Designing a minibinder against a nucleotidyl transferase domain

The target is a polymerase nucleotidyl transferase domain-containing protein from unclassified Elusimicrobiota, possibly just one domain of it. The site combines a helical face with neighboring strands and loops, mixing hydrophobic and charged side chains.

Target sequence: MSKKEILKTKQIIQKLFLSKNLRLDNIVIYGSSIKKLQNPDSDIDIMVISKDLRNKDIFEKIQLTRGIHRELVRQIKKPIDILYYSDKEWNNNSSLIVNIAKNEGFSLLK

The starting binder has 64 residues and three helices: MEEEEYRRERRRVEKRLAEVEAALKGGSPEHKRLFARALRYRDEPDSIWALSDLARYIKYRALR

Structure prediction before any mutation:
Amino acid sequence: MSKKEILKTKQIIQKLFLSKNLRLDNIVIYGSSIKKLQNPDSDIDIMVISKDLRNKDIFEKIQLTRGIHRELVRQIKKPIDILYYSDKEWNNNSSLIVNIAKNEGFSLLK
Amino acid sequence: MEEEEYRRERRRVEKRLAEVEAALKGGSPEHKRLFARALRYRDEPDSIWALSDLARYIKYRALR
């Protein structure tokens, strides 16, 4: 990702989380595809952490965050993959993909 | 979003659904039920990104 794309990604997510009344604890960019192959079709991988996602199932998470993925694709004009986790899920290493993001990721907020 | 751009995203999402379905082969009934529920988003015009996101969640839960 370019520096301009990184800044634009951060701004879009911050704006949309604010408009949805959701607290934003972290944004992490990670690229498992970067480690395997430099492929023009490689997705930009984003993980968003919010304490307002505590105790939400995957369907509730998607309802709360609706429209963010579409807006990122619309503005960045690249394939985007985005997942949302609570701070508890992040801290507890709740998933293989959380471990990848922790070990390989770059935080946009810290 | 332009119609052509939407069709590209649609094809990308459909490819992902096939990959997730394959990853669930031999998976638990619970993961298959979650995937079936997620597939109901397929019928709504603006739901392709929600469907893609749900499929990814289910894949990573099944791989744990």

Every structure here, and every verdict on whether binding rises, falls or holds, comes from computation rather than measurement. Each trial is built on and compared with the reference, the best design so far. Swaps always name binder residues.

Q: Does W49Y reduce binding to the target?

A: No, predicted binding holds. In the third helix, tyrosine keeps tryptophan's packing against target H69 and R70 and adds V73, while binder M1 and E9 lose contacts with target R74 and V73. Either aromatic ring seems to suit this spot. The reference stays.

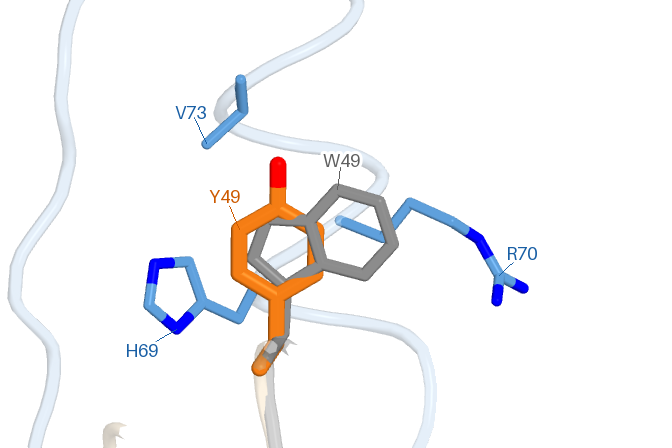
W49Y beside target H69, R70 and V73, with the old side chain gray, the new one orange and target residues blue. Dashes in these pictures mark polar contacts in a single prediction; some don't hold up in repeat predictions, and the text doesn't count them.

Q: In which direction, if any, does R64Q move binding?

A: Upward: predicted binding improves. The arginine ending the binder lies against target S94 and S95 and hydrogen-bonds to the S94 backbone. Glutamine keeps S95 and bonds to the L96 backbone instead, so a shorter, neutral polar side chain may fit this edge better. This variant becomes the reference.

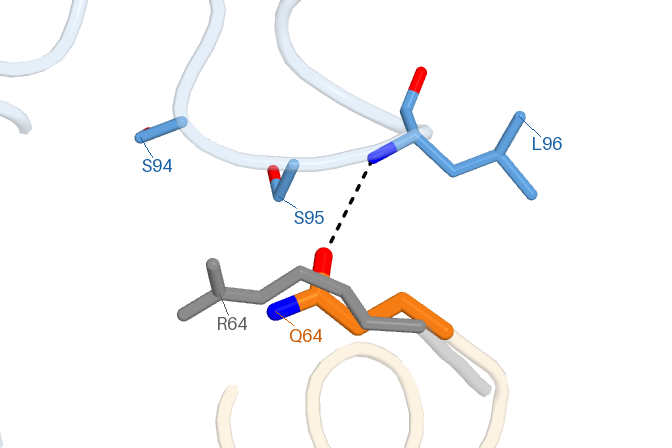
R64Q with target S94, S95 and L96.

Q: What happens to affinity when L34A/R42Y/W49Y is introduced?

A: Predicted affinity falls sharply, and the model cannot place the binder reliably. In the second helix, L34 rests on target F59, while R42 has no lasting contact. Since W49Y was tolerated alone, suspicion falls on the lost leucine bulk or the tyrosine at 42, but this trial cannot separate them.

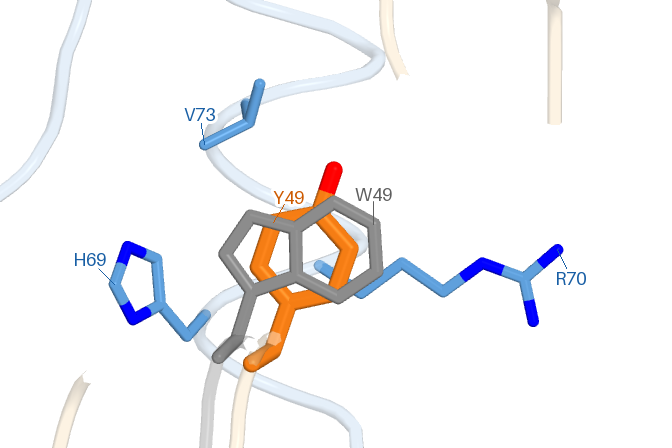
W49Y, one of the three swaps, with target H69, R70 and V73.

Q: Suppose we introduce S47Y. What happens to binding?

A: Predicted binding decreases greatly. This loop serine only grazes target R66, whereas tyrosine lies against it and forms a hydrogen bond. The added contacts do not explain the loss; perhaps the loop before the third helix accommodates a large ring poorly.

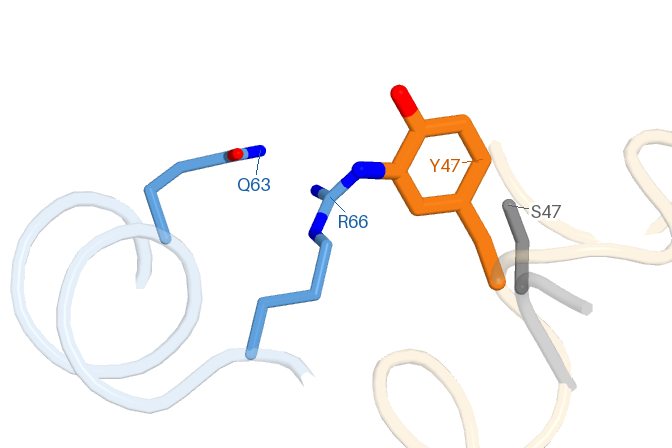
S47Y near target Q63 and R66.

Q: Does L54K reduce binding?

A: Yes, the predicted reduction is large, and no dependable pose emerges. L54, in the third helix, sits against target I58, F59 and I62. Lysine would bring a charge into this hydrophobic patch, probably at a heavy cost in lost hydration.

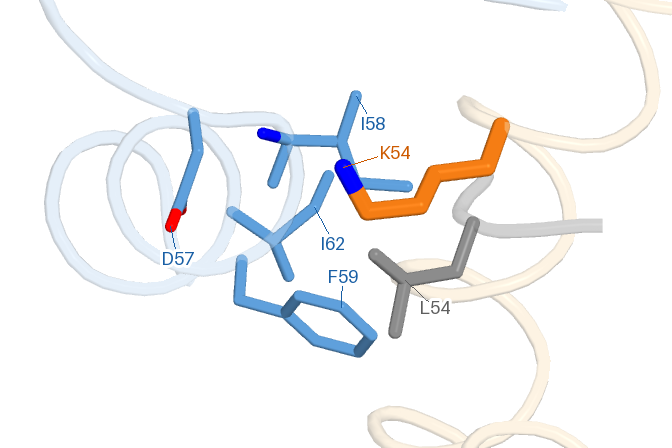
L54K laid onto the earlier design's pose, with target D57, I58, F59 and I62.

Q: Which way does binding go with E5M/R16K/A38K?

A: Downward: predicted binding deteriorates badly, leaving the pose uncertain. In the reference's first helix, E5 forms a salt bridge with target K77, and R16 with target D43 and D81. Methionine cannot pair charges, lysine offers fewer hydrogen bonds than arginine, and A38K adds charge where alanine skims target F59. Any of these could contribute.

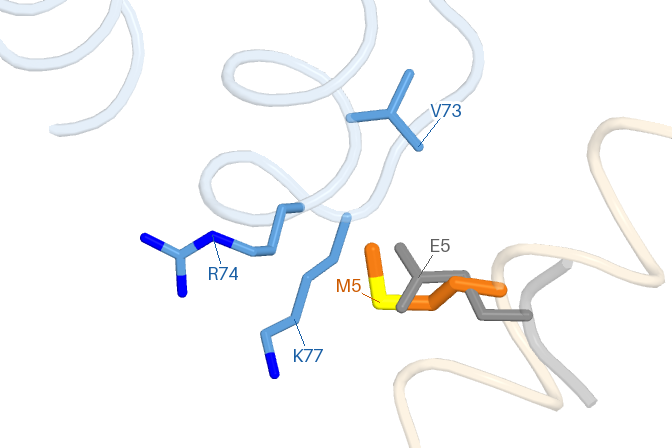
E5M near target V73, R74 and K77.

Q: What happens to affinity with W49Y/S52Y/R56L?

A: Predicted affinity rises. Y49 again reaches target V73. Where S52 had no stable contact, tyrosine lies against target H69 and D81 and hydrogen-bonds to D81. L56 gives up arginine's salt bridge with target D45 but keeps its packing on D81 and L83. Binder E5 also switches from target K77 to R70.

W49Y alone made little difference, which points toward the other swaps or the combination, though neither is tested singly. All three carry forward into the new reference.

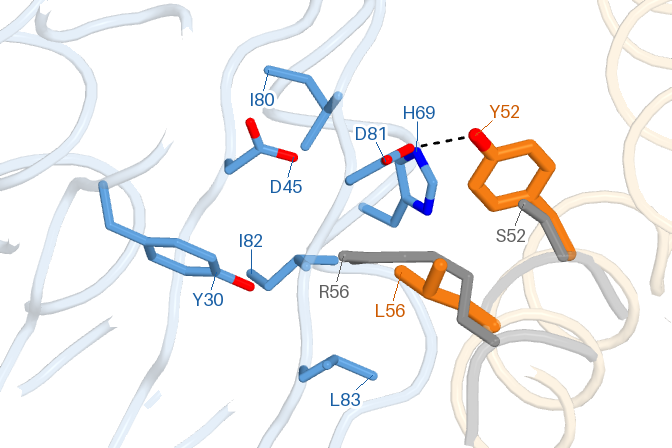
R56L and S52Y among target D45, H69, D81 and L83.

Q: If we introduce R42Y/Y57H/Y60H, what happens to binding?

A: Predicted binding decreases steeply. Y42 gains contacts with target I62 and Q63. In the third helix, H57 retains tyrosine's contacts with target I58, L83, Y85 and the Y84 backbone, and H60 still meets target L83 and I97. Histidine may cover these hydrophobic surfaces less well, and binder R12 loses its bond to the target I80 backbone, but no single cause stands out.

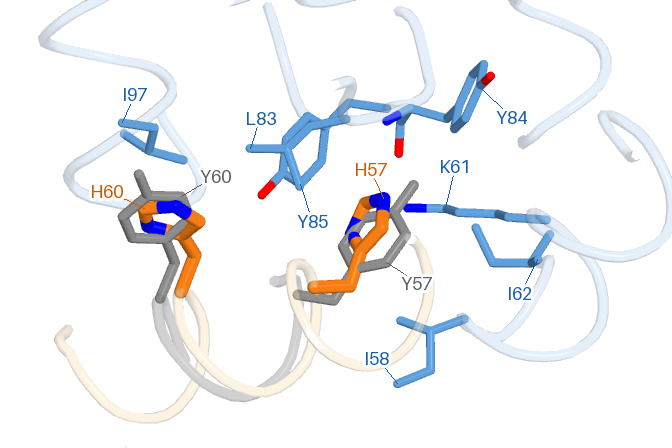
Y57H and Y60H with target I58, L83, Y84, Y85 and I97.

Q: Does R42Y on its own reduce binding?

A: Yes, it reduces predicted binding. Neither side chain holds a lasting target contact here, although binder S47 loses the hydrogen bond it makes to target R66 in the reference. The effect may be indirect, and it could account for part of the larger losses in both earlier trials containing R42Y.

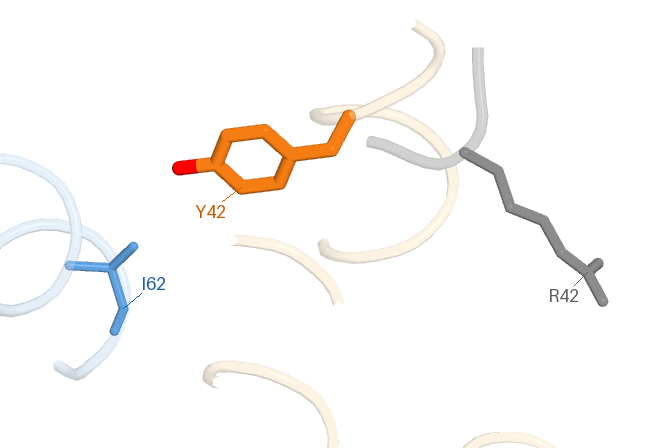
R42Y near target I62, with the old binder laid onto the new pose.

Q: In which direction does A50E/Y52D/Y57A shift binding?

A: Neither: predicted binding is about the same. Alanine 50 only brushes target I62, while glutamate packs there and forms a salt bridge with target R66. D52 keeps target H69 but loses the hydrogen bond to D81 and sets a like charge beside it. A57 retains only target I58. Gains may offset losses, or these tyrosines may matter less than their contacts suggest. The reference stays.

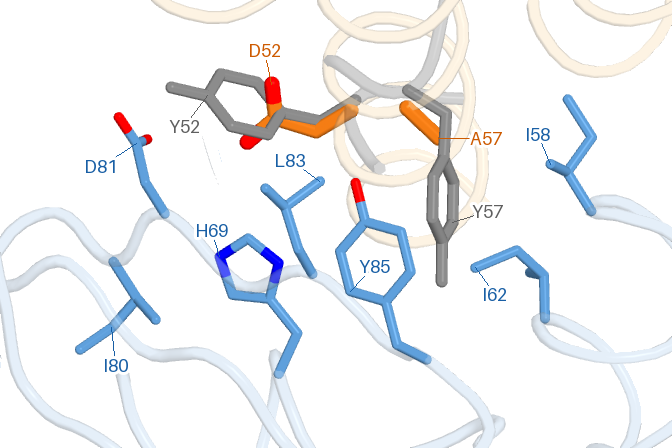
Y57A and Y52D with target I58, H69, D81, L83 and Y85.

Q: What happens to affinity with A50E alone?

A: Predicted affinity holds steady. This third-helix glutamate lies against target I62 and R66, now without the salt bridge. The position seems to have room for a longer side chain but gains nothing clear from it, so the swap is not kept.

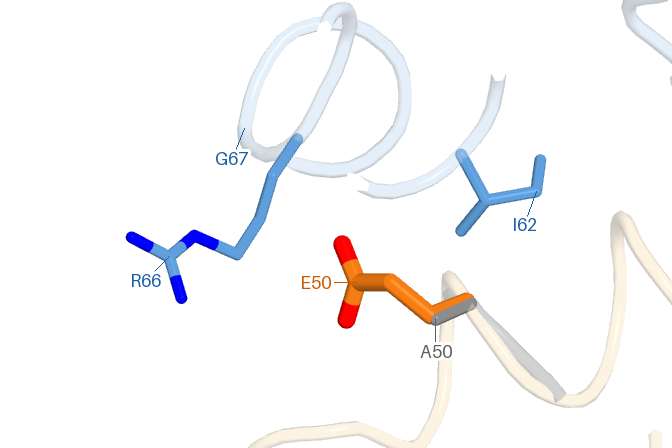
A50E beside target I62, R66 and G67.

Q: Say we introduce L54K into the present reference. What happens to binding?

A: Predicted binding decreases drastically, again with no trustworthy pose. Leucine still covers target I58, F59 and I62 in this reference, and the swaps accepted nearby apparently do nothing to make a charge tolerable there.

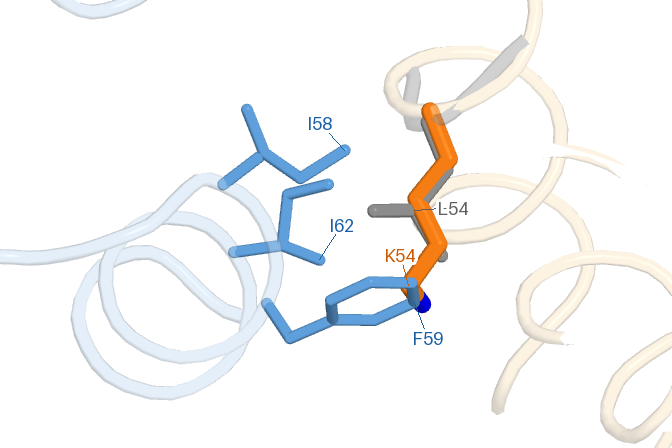
L54K with target I58, F59 and I62.

Q: Does R12I/R37F/D53V reduce binding?

A: Yes, predicted binding drops severely and the binder's placement becomes unreliable. In the reference, R12 touches target P79, bonds to the I80 backbone and forms a salt bridge with D81. D53 hydrogen-bonds to target H69, and R37 lies on target F59. Hydrophobic replacements cannot make those polar bonds, a plausible cause, though the blame cannot be divided.

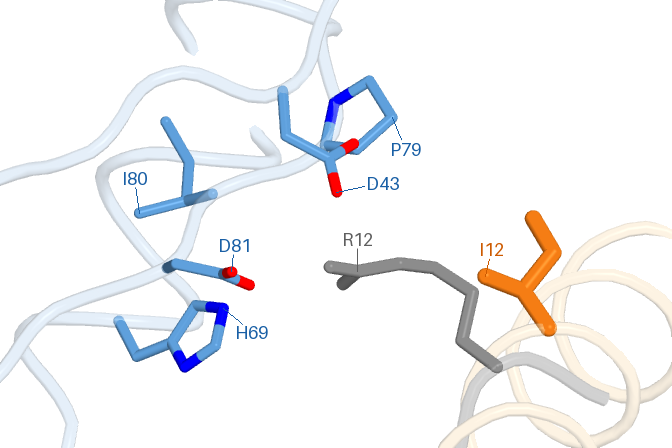
R12I laid onto the earlier design's pose, near target D43, P79, I80 and D81.

Q: Which way, if at all, does Y41E move binding?

A: Downward: predicted binding deteriorates greatly. From the second helix, Y41 covers target F59 and I62 and hydrogen-bonds to Q63. Glutamate keeps only a glancing contact with F59, and several polar contacts elsewhere disappear. The position seems to suit a ring with a polar tip much better than a charge.

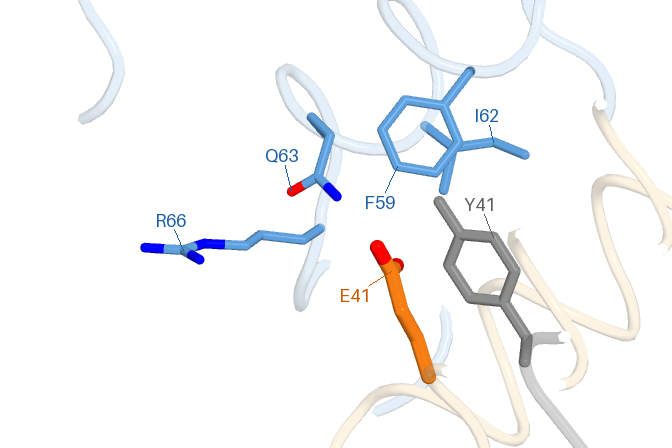
Y41E facing target F59, I62, Q63 and R66.

Q: What happens to affinity when L54W is introduced?

A: Predicted affinity falls, though less than with lysine. Tryptophan meets the same target I58, F59 and I62, but binder Y41 loses F59 while A38 gains it. The larger ring probably disturbs its neighbors, suggesting that size matters here as well as hydrophobicity.

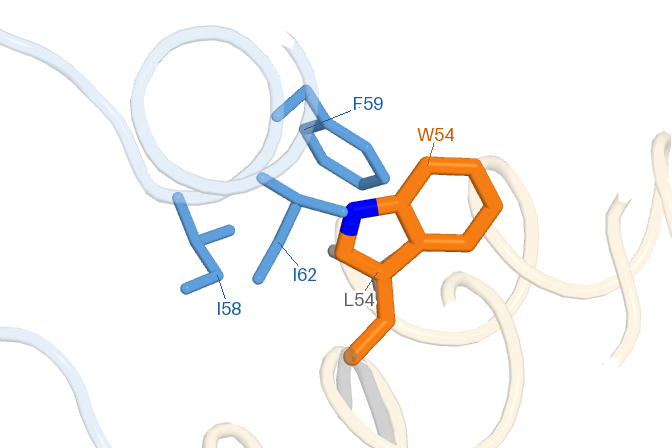
W54 replacing leucine in L54W, against target I58, F59 and I62.

Q: Suppose we introduce R37W. What happens to binding?

A: Predicted binding decreases sharply. Both side chains rest on target F59, but with tryptophan, binder Y41 loses F59, and M1 and E5 lose target R70. A rigid ring may crowd a spot where flexible arginine fits, which would also be consistent with the trial containing R37F.

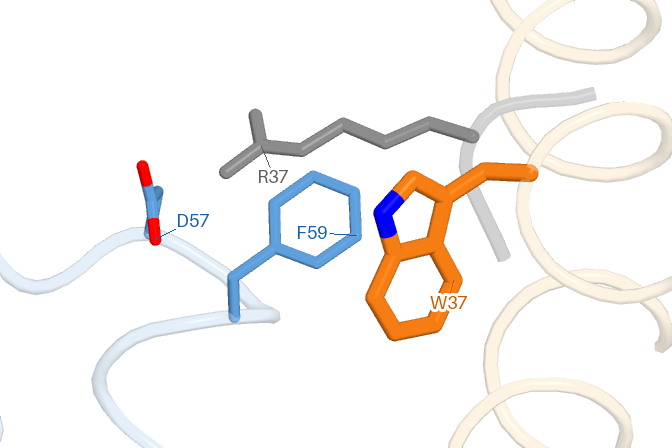
R37W beside target D57 and F59.

The best design overall carries W49Y/S52Y/R56L/R64Q. It is predicted to bind better than the start, with a confidently modelled interface.

Final sequence: MEEEEYRRERRRVEKRLAEVEAALKGGSPEHKRLFARALRYRDEPDSIYALYDLALYIKYRALQ

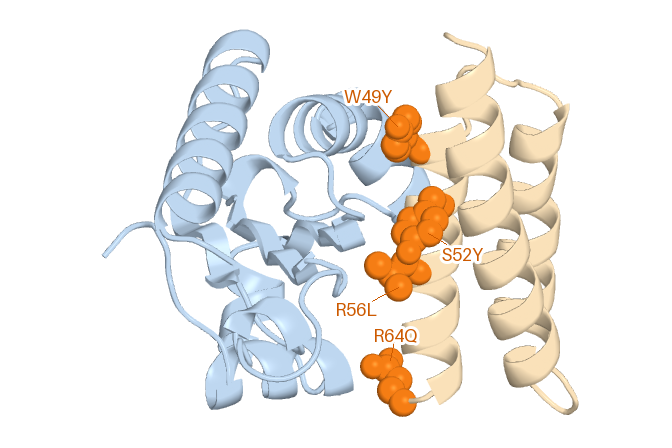
The final complex, with the target pale blue, the binder pale orange and side chains that differ from the start as orange spheres.

For this target, the predictions favor a close fit around its I58, F59 and I62: a medium hydrophobic leucine at binder position 54, tyrosine at 41 reaching target Q63, and flexible arginine at 37. They disfavor lysine at 54, glutamate at 41, and tryptophan at 37 or 54. They also disfavor tyrosine at 42 or 47, for less evident reasons.

Elsewhere, they favor glutamine at 64 and the combination of Y49, Y52 and L56 along target H69, V73, D81 and L83. Binder R12 and R16 pair with target D81, D53 bonds to H69, and Y57 and Y60 cover L83 and its neighbors, although these were changed only in groups. Positions 52 and 57 show some tolerance, as does 50, and an added contact alone is no assurance of better predicted binding.